# Side-chain edits in a minibinder against an Actinomyces bifunctional nuclease family protein

The site on this Actinomyces bifunctional nuclease family protein posed a mixed chemical problem. Its strands and helices presented nonpolar side chains beside charged arginines, while its loops offered polar backbone groups, so a binder had to cover greasy surface without stranding hydrogen-bonding partners. All structures and outcomes described here were predicted by computation, and none was measured.

Target sequence: MRPMRIVGVRSTATDDGLVAVLLEEGGPGMIAVPVTAREGLALSGMAQGMPPSWLDLLHRCLTAVRAQVIGGLVEVGPDGELLASLELTAGDGQAPLVHCTPGEAIVFASQTELGIRVSDRLLAQQGVDLGEPSVHETVARMRDQLQGARVDDFLP

Starting binder sequence: SKKIIFKFFFKQLKKLIKKVKEGESKESIKKDAAILLRLLKETGVSKEILMDAAVLIMTLLNNGPEKVNLKKIKKLKKKAKEEIKK

Here is the predicted structure of the unmutated complex.
């Protein structure tokens, strides 16, 4: 599982929905995860310090039963579908998982102790690895070529 | 300069879309996508442009070229032109 940080919400490339853009903490991974309009609104509000009131109510209910959400997981199933769970601590010392949508996991877990984590398989299948060594070397060569004196002549 | 990088980026994005339509291997396409996004990140373009580019490229990778809206590409080009002028 790789820890992720939400860096923003964007409309999809088809304008038919929203995605949360996640960046790997301390690493090169990047992925876009579909979210609902309600989830995107919640994430935007949380970034502005205005979390939705229902999130606060949920946290108070969990606290009343001596429980809390400590993290969220997003994974990929065998057919490419996204699977998500919340990680809880319970008052009896158990650590149950609660199935939810990927957007729910991002909303509920983004500001928790463990945060949002994605599986290696999900990142490999649907993400981008910006830090692969061959990518790094290729980008360095491209930058050198583009900064050469003849670059403007060959790049219309 | 950012102008040269953006011109190169959009030219290569068009080539990447063509590679996807022609059925090139997913591994080759993902590597090309990573190269383009890394180049933008190292150029120091705004976070907004980097995120918009990432969404376009990841949609191309995961959902196919028919799911990439030409209006989104034109909007990204407009944002790039505005950033060059700064």
């Amino acid at each position: 599982m790789r820890p992720m940080r939400i860096v923003g919400v964007r409309s999809t490339a088809t304008d038919d929905g929203l995605v949360a853009v996640l960046l790997e903490e301390g690493g090169p991974g990047m992925i876009a995860v579909p979210v609902t309009a309600r989830e995107g609104l919640a994430l935007s509000g949380m970034a502005q310090g205005m979390p939705p009131s229902w999130l606060d109510l949920l946290h108070r209910c969990l606290t009343a039963v001596r429980a809390q959400v400590i993290g969220g997981l997003v994974e990929v199933g065998p057919d490419g579908e996204l699977l998500a769970s919340l990680e809880l601590t319970a008052g009896d010392g158990q650590a149950p998982l609660v199935h939810c949508t990927p957007g729910e996991a991002i909303v509920f877990a983004s500001q928790t102790e463990l945060g949002i984590r994605v599986s290696d398989r999900l990142l490999a299948q649907q993400g981008v690895d910006l830090g692969e060594p061959s990518v790094h070397e290729t980008v360095a060569r491209m930058r050198d070529q583009l900064q050469g004196a003849r670059v403007d002549d060959f790049l219309p | 300069s950012k102008k040269i990088i953006f011109k190169f980026f959009f030219k290569q994005l068009k080539k990447l879309i063509k590679k996807v339509k022609e059925g090139e291997s997913k591994e080759s396409i993902k590597k090309d996508a990573a190269i383009l996004l890394r180049l933008l990140k190292e150029t120091g373009v705004s976070k907004e442009i980097l995120m918009d580019a990432a969404v376009l490229i990841m949609t191309l990778l995961n959902n196919g070229p028919e799911k990439v809206n030409l209006k989104k590409i034109k909007k990204l080009k407009k944002k790039a032109k505005e950033e060059i002028k700064k």

The 86-residue binder began with helices 1 and 2 against the target's C-terminal helices, and helix 3 across its strands. Each candidate was made from, and compared with, the best design so far, termed the reference.

1. Threonine in place of Ile35, in binder helix 2, left predicted binding on par with the reference. The smaller, more polar side chain gave up target Val135 but still met Thr138, Val139 and Met142, which apparently sufficed. The edit was not retained.

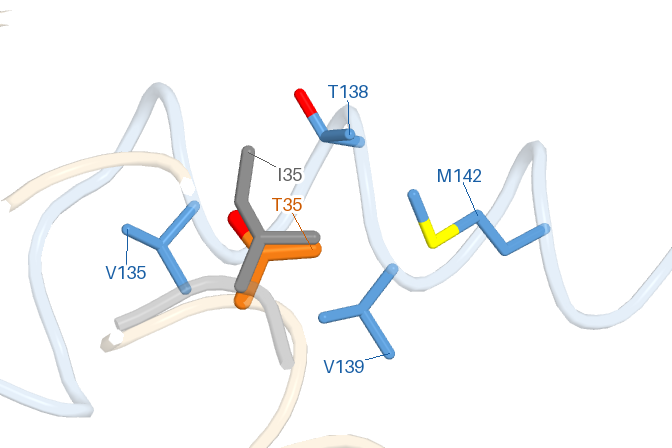
Threonine in place of binder Ile35 near target Val135, Thr138, Val139 and Met142, with the old side chain gray, the new one orange and target residues blue. Here and below, any dashes link polar atoms that lie close in one sampled model; the discussion ignores those that don't recur across predictions.

2. With leucine in place of Met58, in helix 3, the predicted strength of binding grew. Leucine kept target Ile31, Ala32 and Val128 and exchanged Met30 for Gly127. A branched, less flexible side chain may have fitted this nonpolar patch at less cost in ordering. This candidate became the reference.

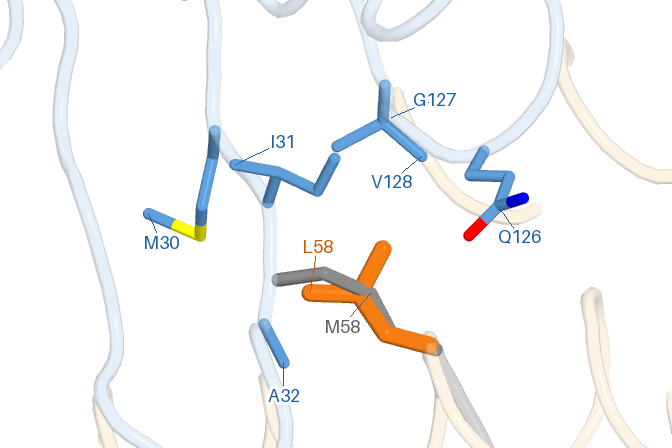
Leucine in place of binder Met58, with target Met30, Ile31, Ala32 and Val128.

3. For alanine in place of Glu66, in the loop after helix 3, computed binding was essentially unaltered. Both side chains only grazed target Thr14, so the charge probably contributed little. Binder Lys47 lost its contacts with target Val7 at no evident cost. Glutamate was kept.

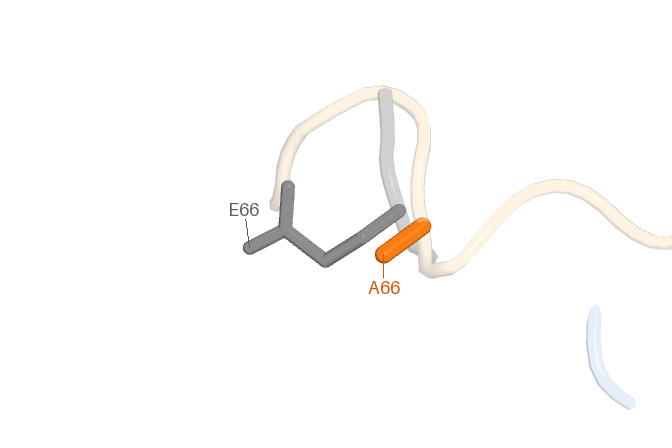
Alanine in place of binder Glu66, with no target residue near enough to be drawn.

4. The candidate with arginine in place of Lys7, in helix 1, was predicted to bind about as well as the reference. The positive charge was conserved, and neither residue made a lasting contact with the target. The reference stood.

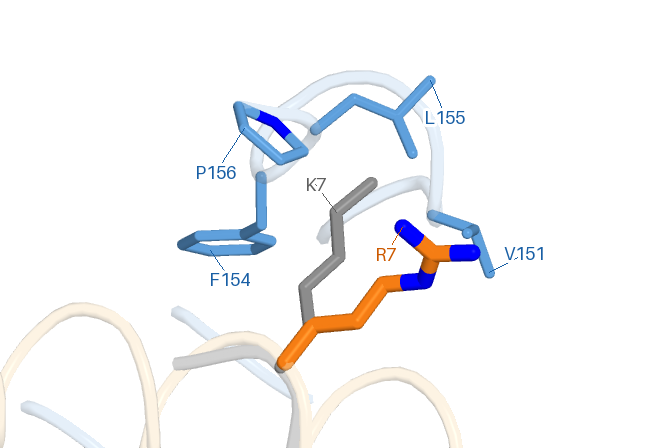
Arginine in place of binder Lys7, with target Val151, Phe154, Leu155 and Pro156.

5. With glycine in place of Leu58, the modelled grip on the target loosened sharply. The complex could not be placed with confidence, so its contacts were unknown. Glycine removed the side chain that had covered target Ile31, Ala32 and Val128, and may also have destabilized helix 3. Leucine was kept.

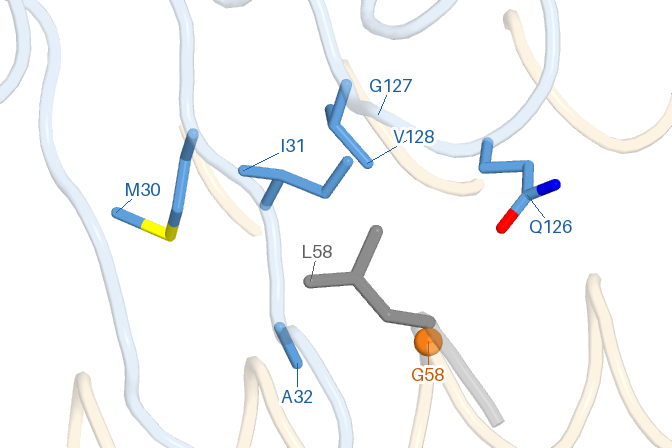
Glycine in place of binder Leu58, with target Met30, Ile31, Ala32 and Val128.

6. Alanine in place of Val55, in helix 3, made the binder superior to the reference in predicted binding. Valine had touched target Arg10, Thr12 and Val19, whereas alanine touched only Arg10. However, binder Leu58 now reached target Met30, and binder Thr59 reached target Thr12, suggesting that the smaller residue let the helix settle better against the strands. The edit was carried forward.

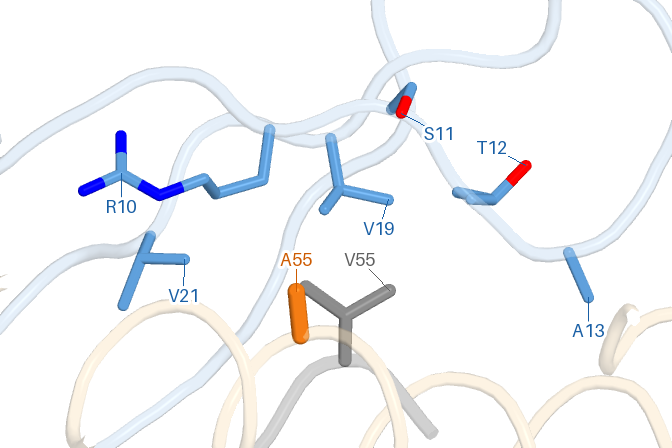
Alanine in place of binder Val55, with target Arg10, Thr12, Val19 and Val21.

7. With methionine in place of Ile35, arginine in place of Glu66 and valine in place of Asn69, the predicted strength of binding shrank greatly. Methionine lost target Val135, and position 66 stayed clear of the target. Binder Asn69, in the loop before helix 4, had hydrogen-bonded to the backbone of target Ala13, whereas valine made no stable contact. That loss was a plausible cause, but the edits were not separated, and all were discarded.

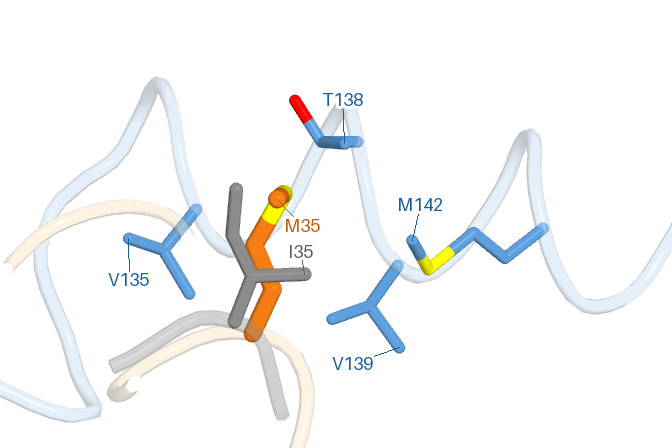
Methionine in place of binder Ile35, with target Val135, Thr138, Val139 and Met142.

8. Leucine in place of Asn69 gave weaker computed binding. Leucine still rested on target Ala13, but the hydrogen bond to its backbone disappeared, as it had with valine. This target loop therefore seemed to need a polar partner as well as surface contact. Asparagine was kept.

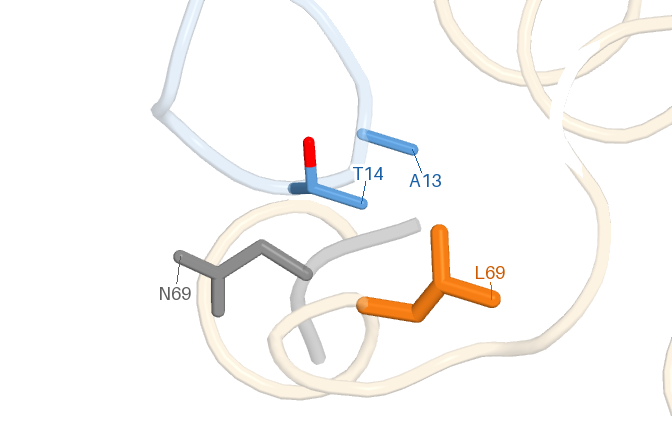
Leucine in place of binder Asn69, with target Ala13 and Thr14.

9. The candidate with leucine in place of Ile4, in helix 1, was expected to bind about as well as the reference. It kept target Leu146 and traded Val151 for Phe154, one nonpolar neighbor for another. The edit was not adopted.

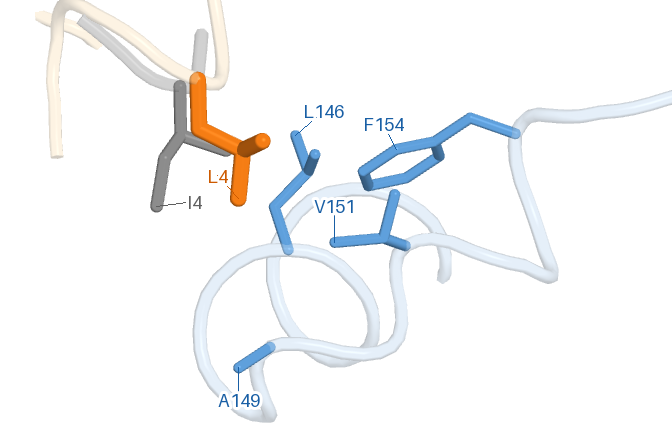
Leucine in place of binder Ile4, with target Leu146, Val151 and Phe154.

10. With isoleucine in place of Lys3, lysine in place of Glu27 and alanine in place of Met51, the modelled grip tightened. Ile3, in helix 1, gained a nonpolar contact with target Val151, while position 27, in helix 2, remained away from the target. Ala51, in helix 3, kept target Val7 but released Val21. Binder Leu37 and Lys41 also reached target Met30 and Leu23, respectively. No single edit could be credited, and all three entered the reference.

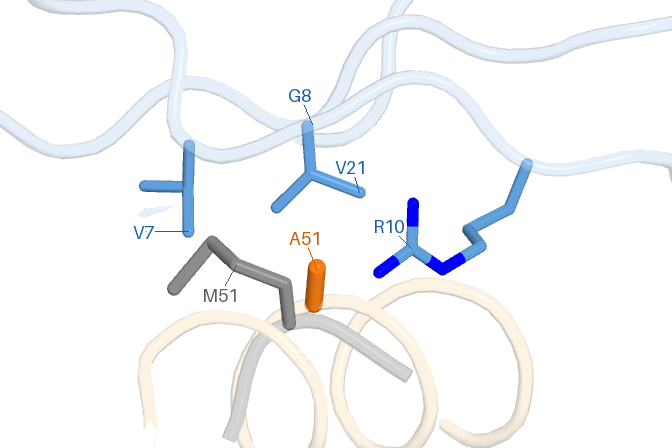
Alanine in place of binder Met51, with target Val7, Gly8, Arg10 and Val21.

11. Valine in place of Ala55 made the binder far inferior to the reference in predicted binding. Valine added target Thr12, Ala13 and Val19 to the existing Arg10 contact, yet hydrogen bonds were lost from binder Thr43 to target Arg143 and from binder Lys72 to target Ser11. The extra bulk probably shifted the binder's seating. Alanine was kept.

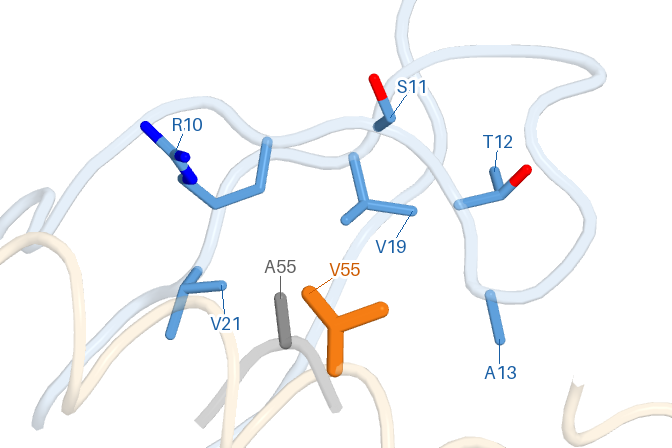
Valine in place of binder Ala55, with target Arg10, Thr12, Ala13 and Val19.

12. With aspartate in place of Glu66, the predicted strength of binding persisted. Neither acid engaged the target consistently, in keeping with the neutral result for alanine here. The reference was unchanged.

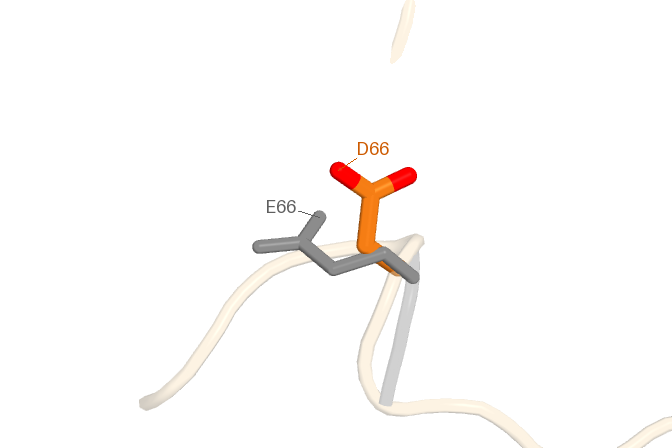
Aspartate in place of binder Glu66, with no target residue within drawing range.

13. For isoleucine in place of Ala55, much weaker binding was computed. Isoleucine reached target Val19 and Val21 as well as Arg10, but binder Thr43 again lost its hydrogen bond to target Arg143, and binder Ile3 left target Val151. Like valine, this β-branched residue touched more of the strands while apparently fitting them less well. It was rejected.

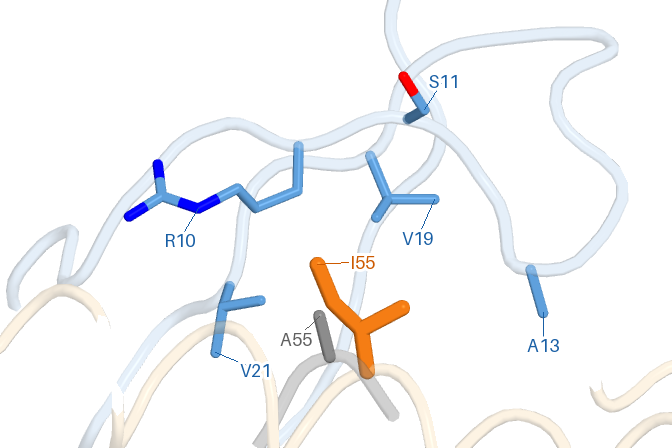
Isoleucine in place of binder Ala55, with target Arg10, Val19 and Val21.

14. The candidate with glutamate in place of Leu50, in helix 3, was predicted to bind worse. Leucine had lain against target Met30, a poor partner for a carboxylate, and glutamate made no lasting contact. Binder Leu37 and Lys41 also parted from target Met30 and Leu23, suggesting that leucine supported a larger nonpolar cluster. The edit was dropped.

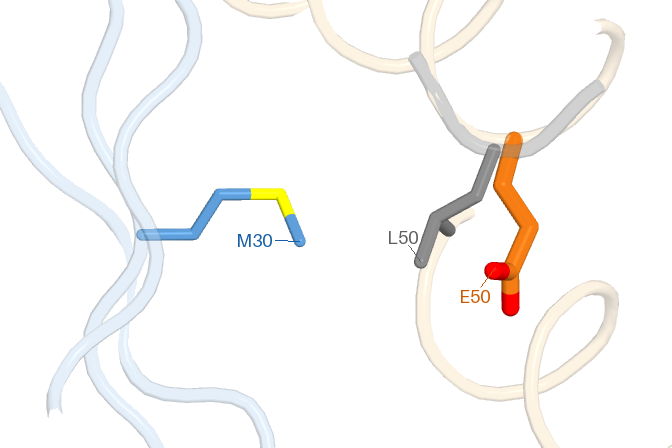
Glutamate in place of binder Leu50, beside target Met30.

15. With tyrosine in place of Leu50, the modelled grip loosened. The ring still met target Met30, but binder Leu37 and Lys41 lost the same contacts as with glutamate. The cluster thus appeared to depend on leucine's size and shape as well as its nonpolar character. Leucine was kept.

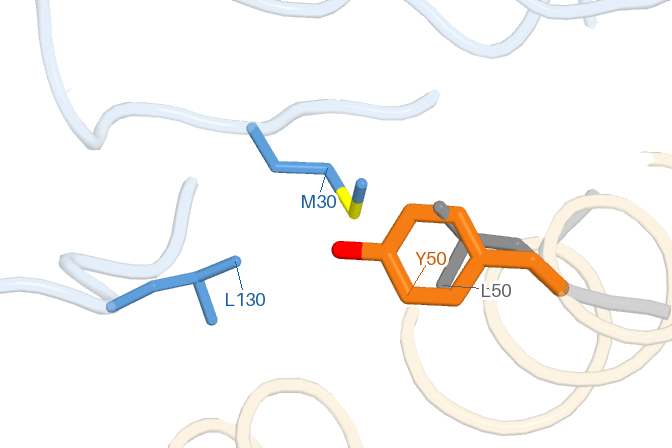
Tyrosine in place of binder Leu50, with target Met30 and Leu130.

16. Methionine in place of Phe8, arginine in place of Ile35 and glutamate in place of Lys41 together left the binder inferior in predicted binding. Met8, in helix 1, preserved the contacts with target Met142 and Leu146. Arg35 lost target Val139 and Met142, and Glu41, in helix 2, left target Leu23 and only brushed Leu130. Reduced nonpolar coverage may have been responsible, although no edit was tested alone. None was retained.

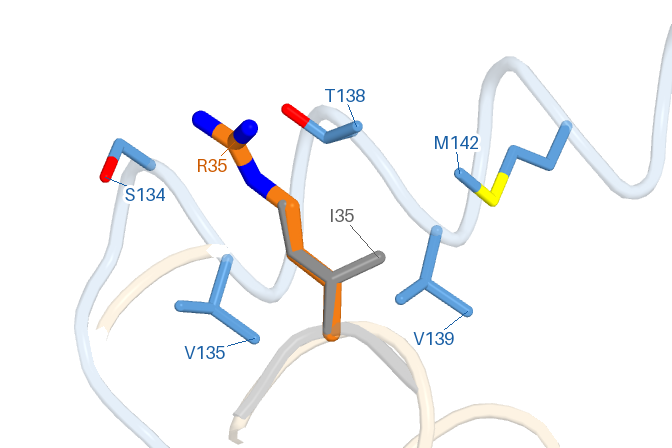
Arginine in place of binder Ile35, with target Val135, Thr138, Val139 and Met142.

17. With leucine in place of each of Phe8, Ala34 and Glu66, the predicted strength of binding shrank markedly. Leu8 kept target Met142 and Leu146, and Leu66 stayed off the target. Leu34, in helix 2, extended beyond target Val135 to Leu130 and Glu132, while binder Arg38 lost its packing on target Val135. Crowding at position 34 was one possible explanation, but a cost from losing the aromatic ring at position 8 could not be excluded. The reference stood.

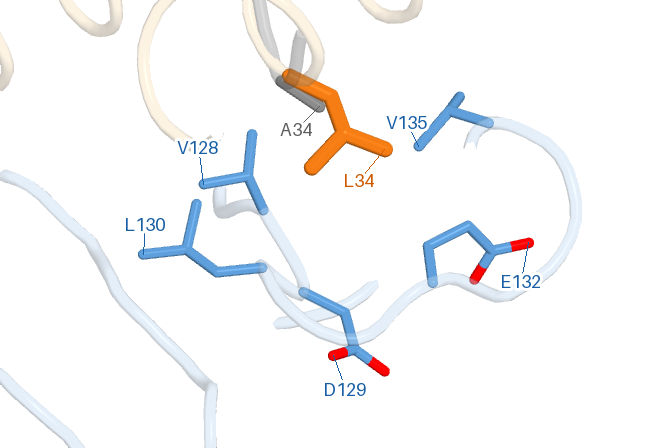
Leucine in place of binder Ala34, with target Leu130, Glu132 and Val135.

18. For aspartate in place of Glu48, in helix 3, tighter binding was computed. Glutamate had met target Arg10 through a backbone hydrogen bond, whereas aspartate formed a salt bridge with it. The shorter side chain presumably positioned the carboxylate better, outweighing the loss of contacts from binder Ile3 and Ile4 to target Val151. The edit was retained.

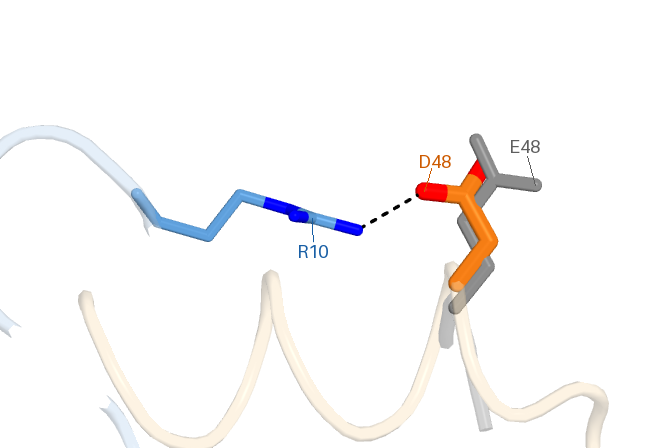
Aspartate in place of binder Glu48, beside target Arg10.

This last candidate was the best overall, with a confidently modelled interface and far better predicted binding than the starting design. It carried the new residues Ile3, Lys27, Asp48, Ala51, Ala55 and Leu58.

Final binder sequence: SKIIIFKFFFKQLKKLIKKVKEGESKKSIKKDAAILLRLLKETGVSKDILADAAALILTLLNNGPEKVNLKKIKKLKKKAKEEIKK

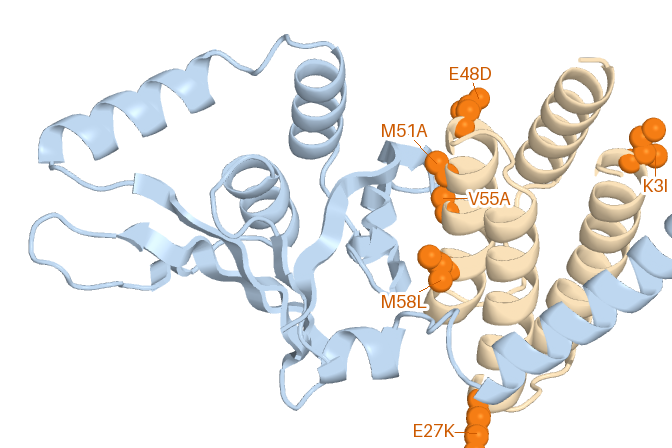
The final complex, with the target pale blue, the binder pale orange and side chains that differ from the start shown as orange spheres.

Against the target's strands, the predictions favored leucine at binder positions 50 and 58, around target Met30, and a small alanine at position 55. Alanine at 51 was supported only in combination. Target Arg10 was paired with binder Asp48 and Asp52, and the backbone of target Ala13 favored a hydrogen-bonding asparagine at binder position 69.

On the helical side, the nonpolar binder residues Ile4, Phe8, Ile35 and Leu39 covered the stretch from target Val135 to Arg150. Binder Arg38 hydrogen-bonded to target Leu130 and His136, and binder Glu42 paired with target Arg143, although neither was varied. Binder positions 4, 7, 35 and 66 tolerated the single edits tried.

The predictions disfavored valine or isoleucine at binder position 55, glycine at 58, glutamate or tyrosine at 50, and leucine at 69. Bulk at 34 and charge at 35 remained suspect, having appeared only alongside other edits. Overall, they favored close fit and matched polar partners over larger side chains that simply touched more of the target.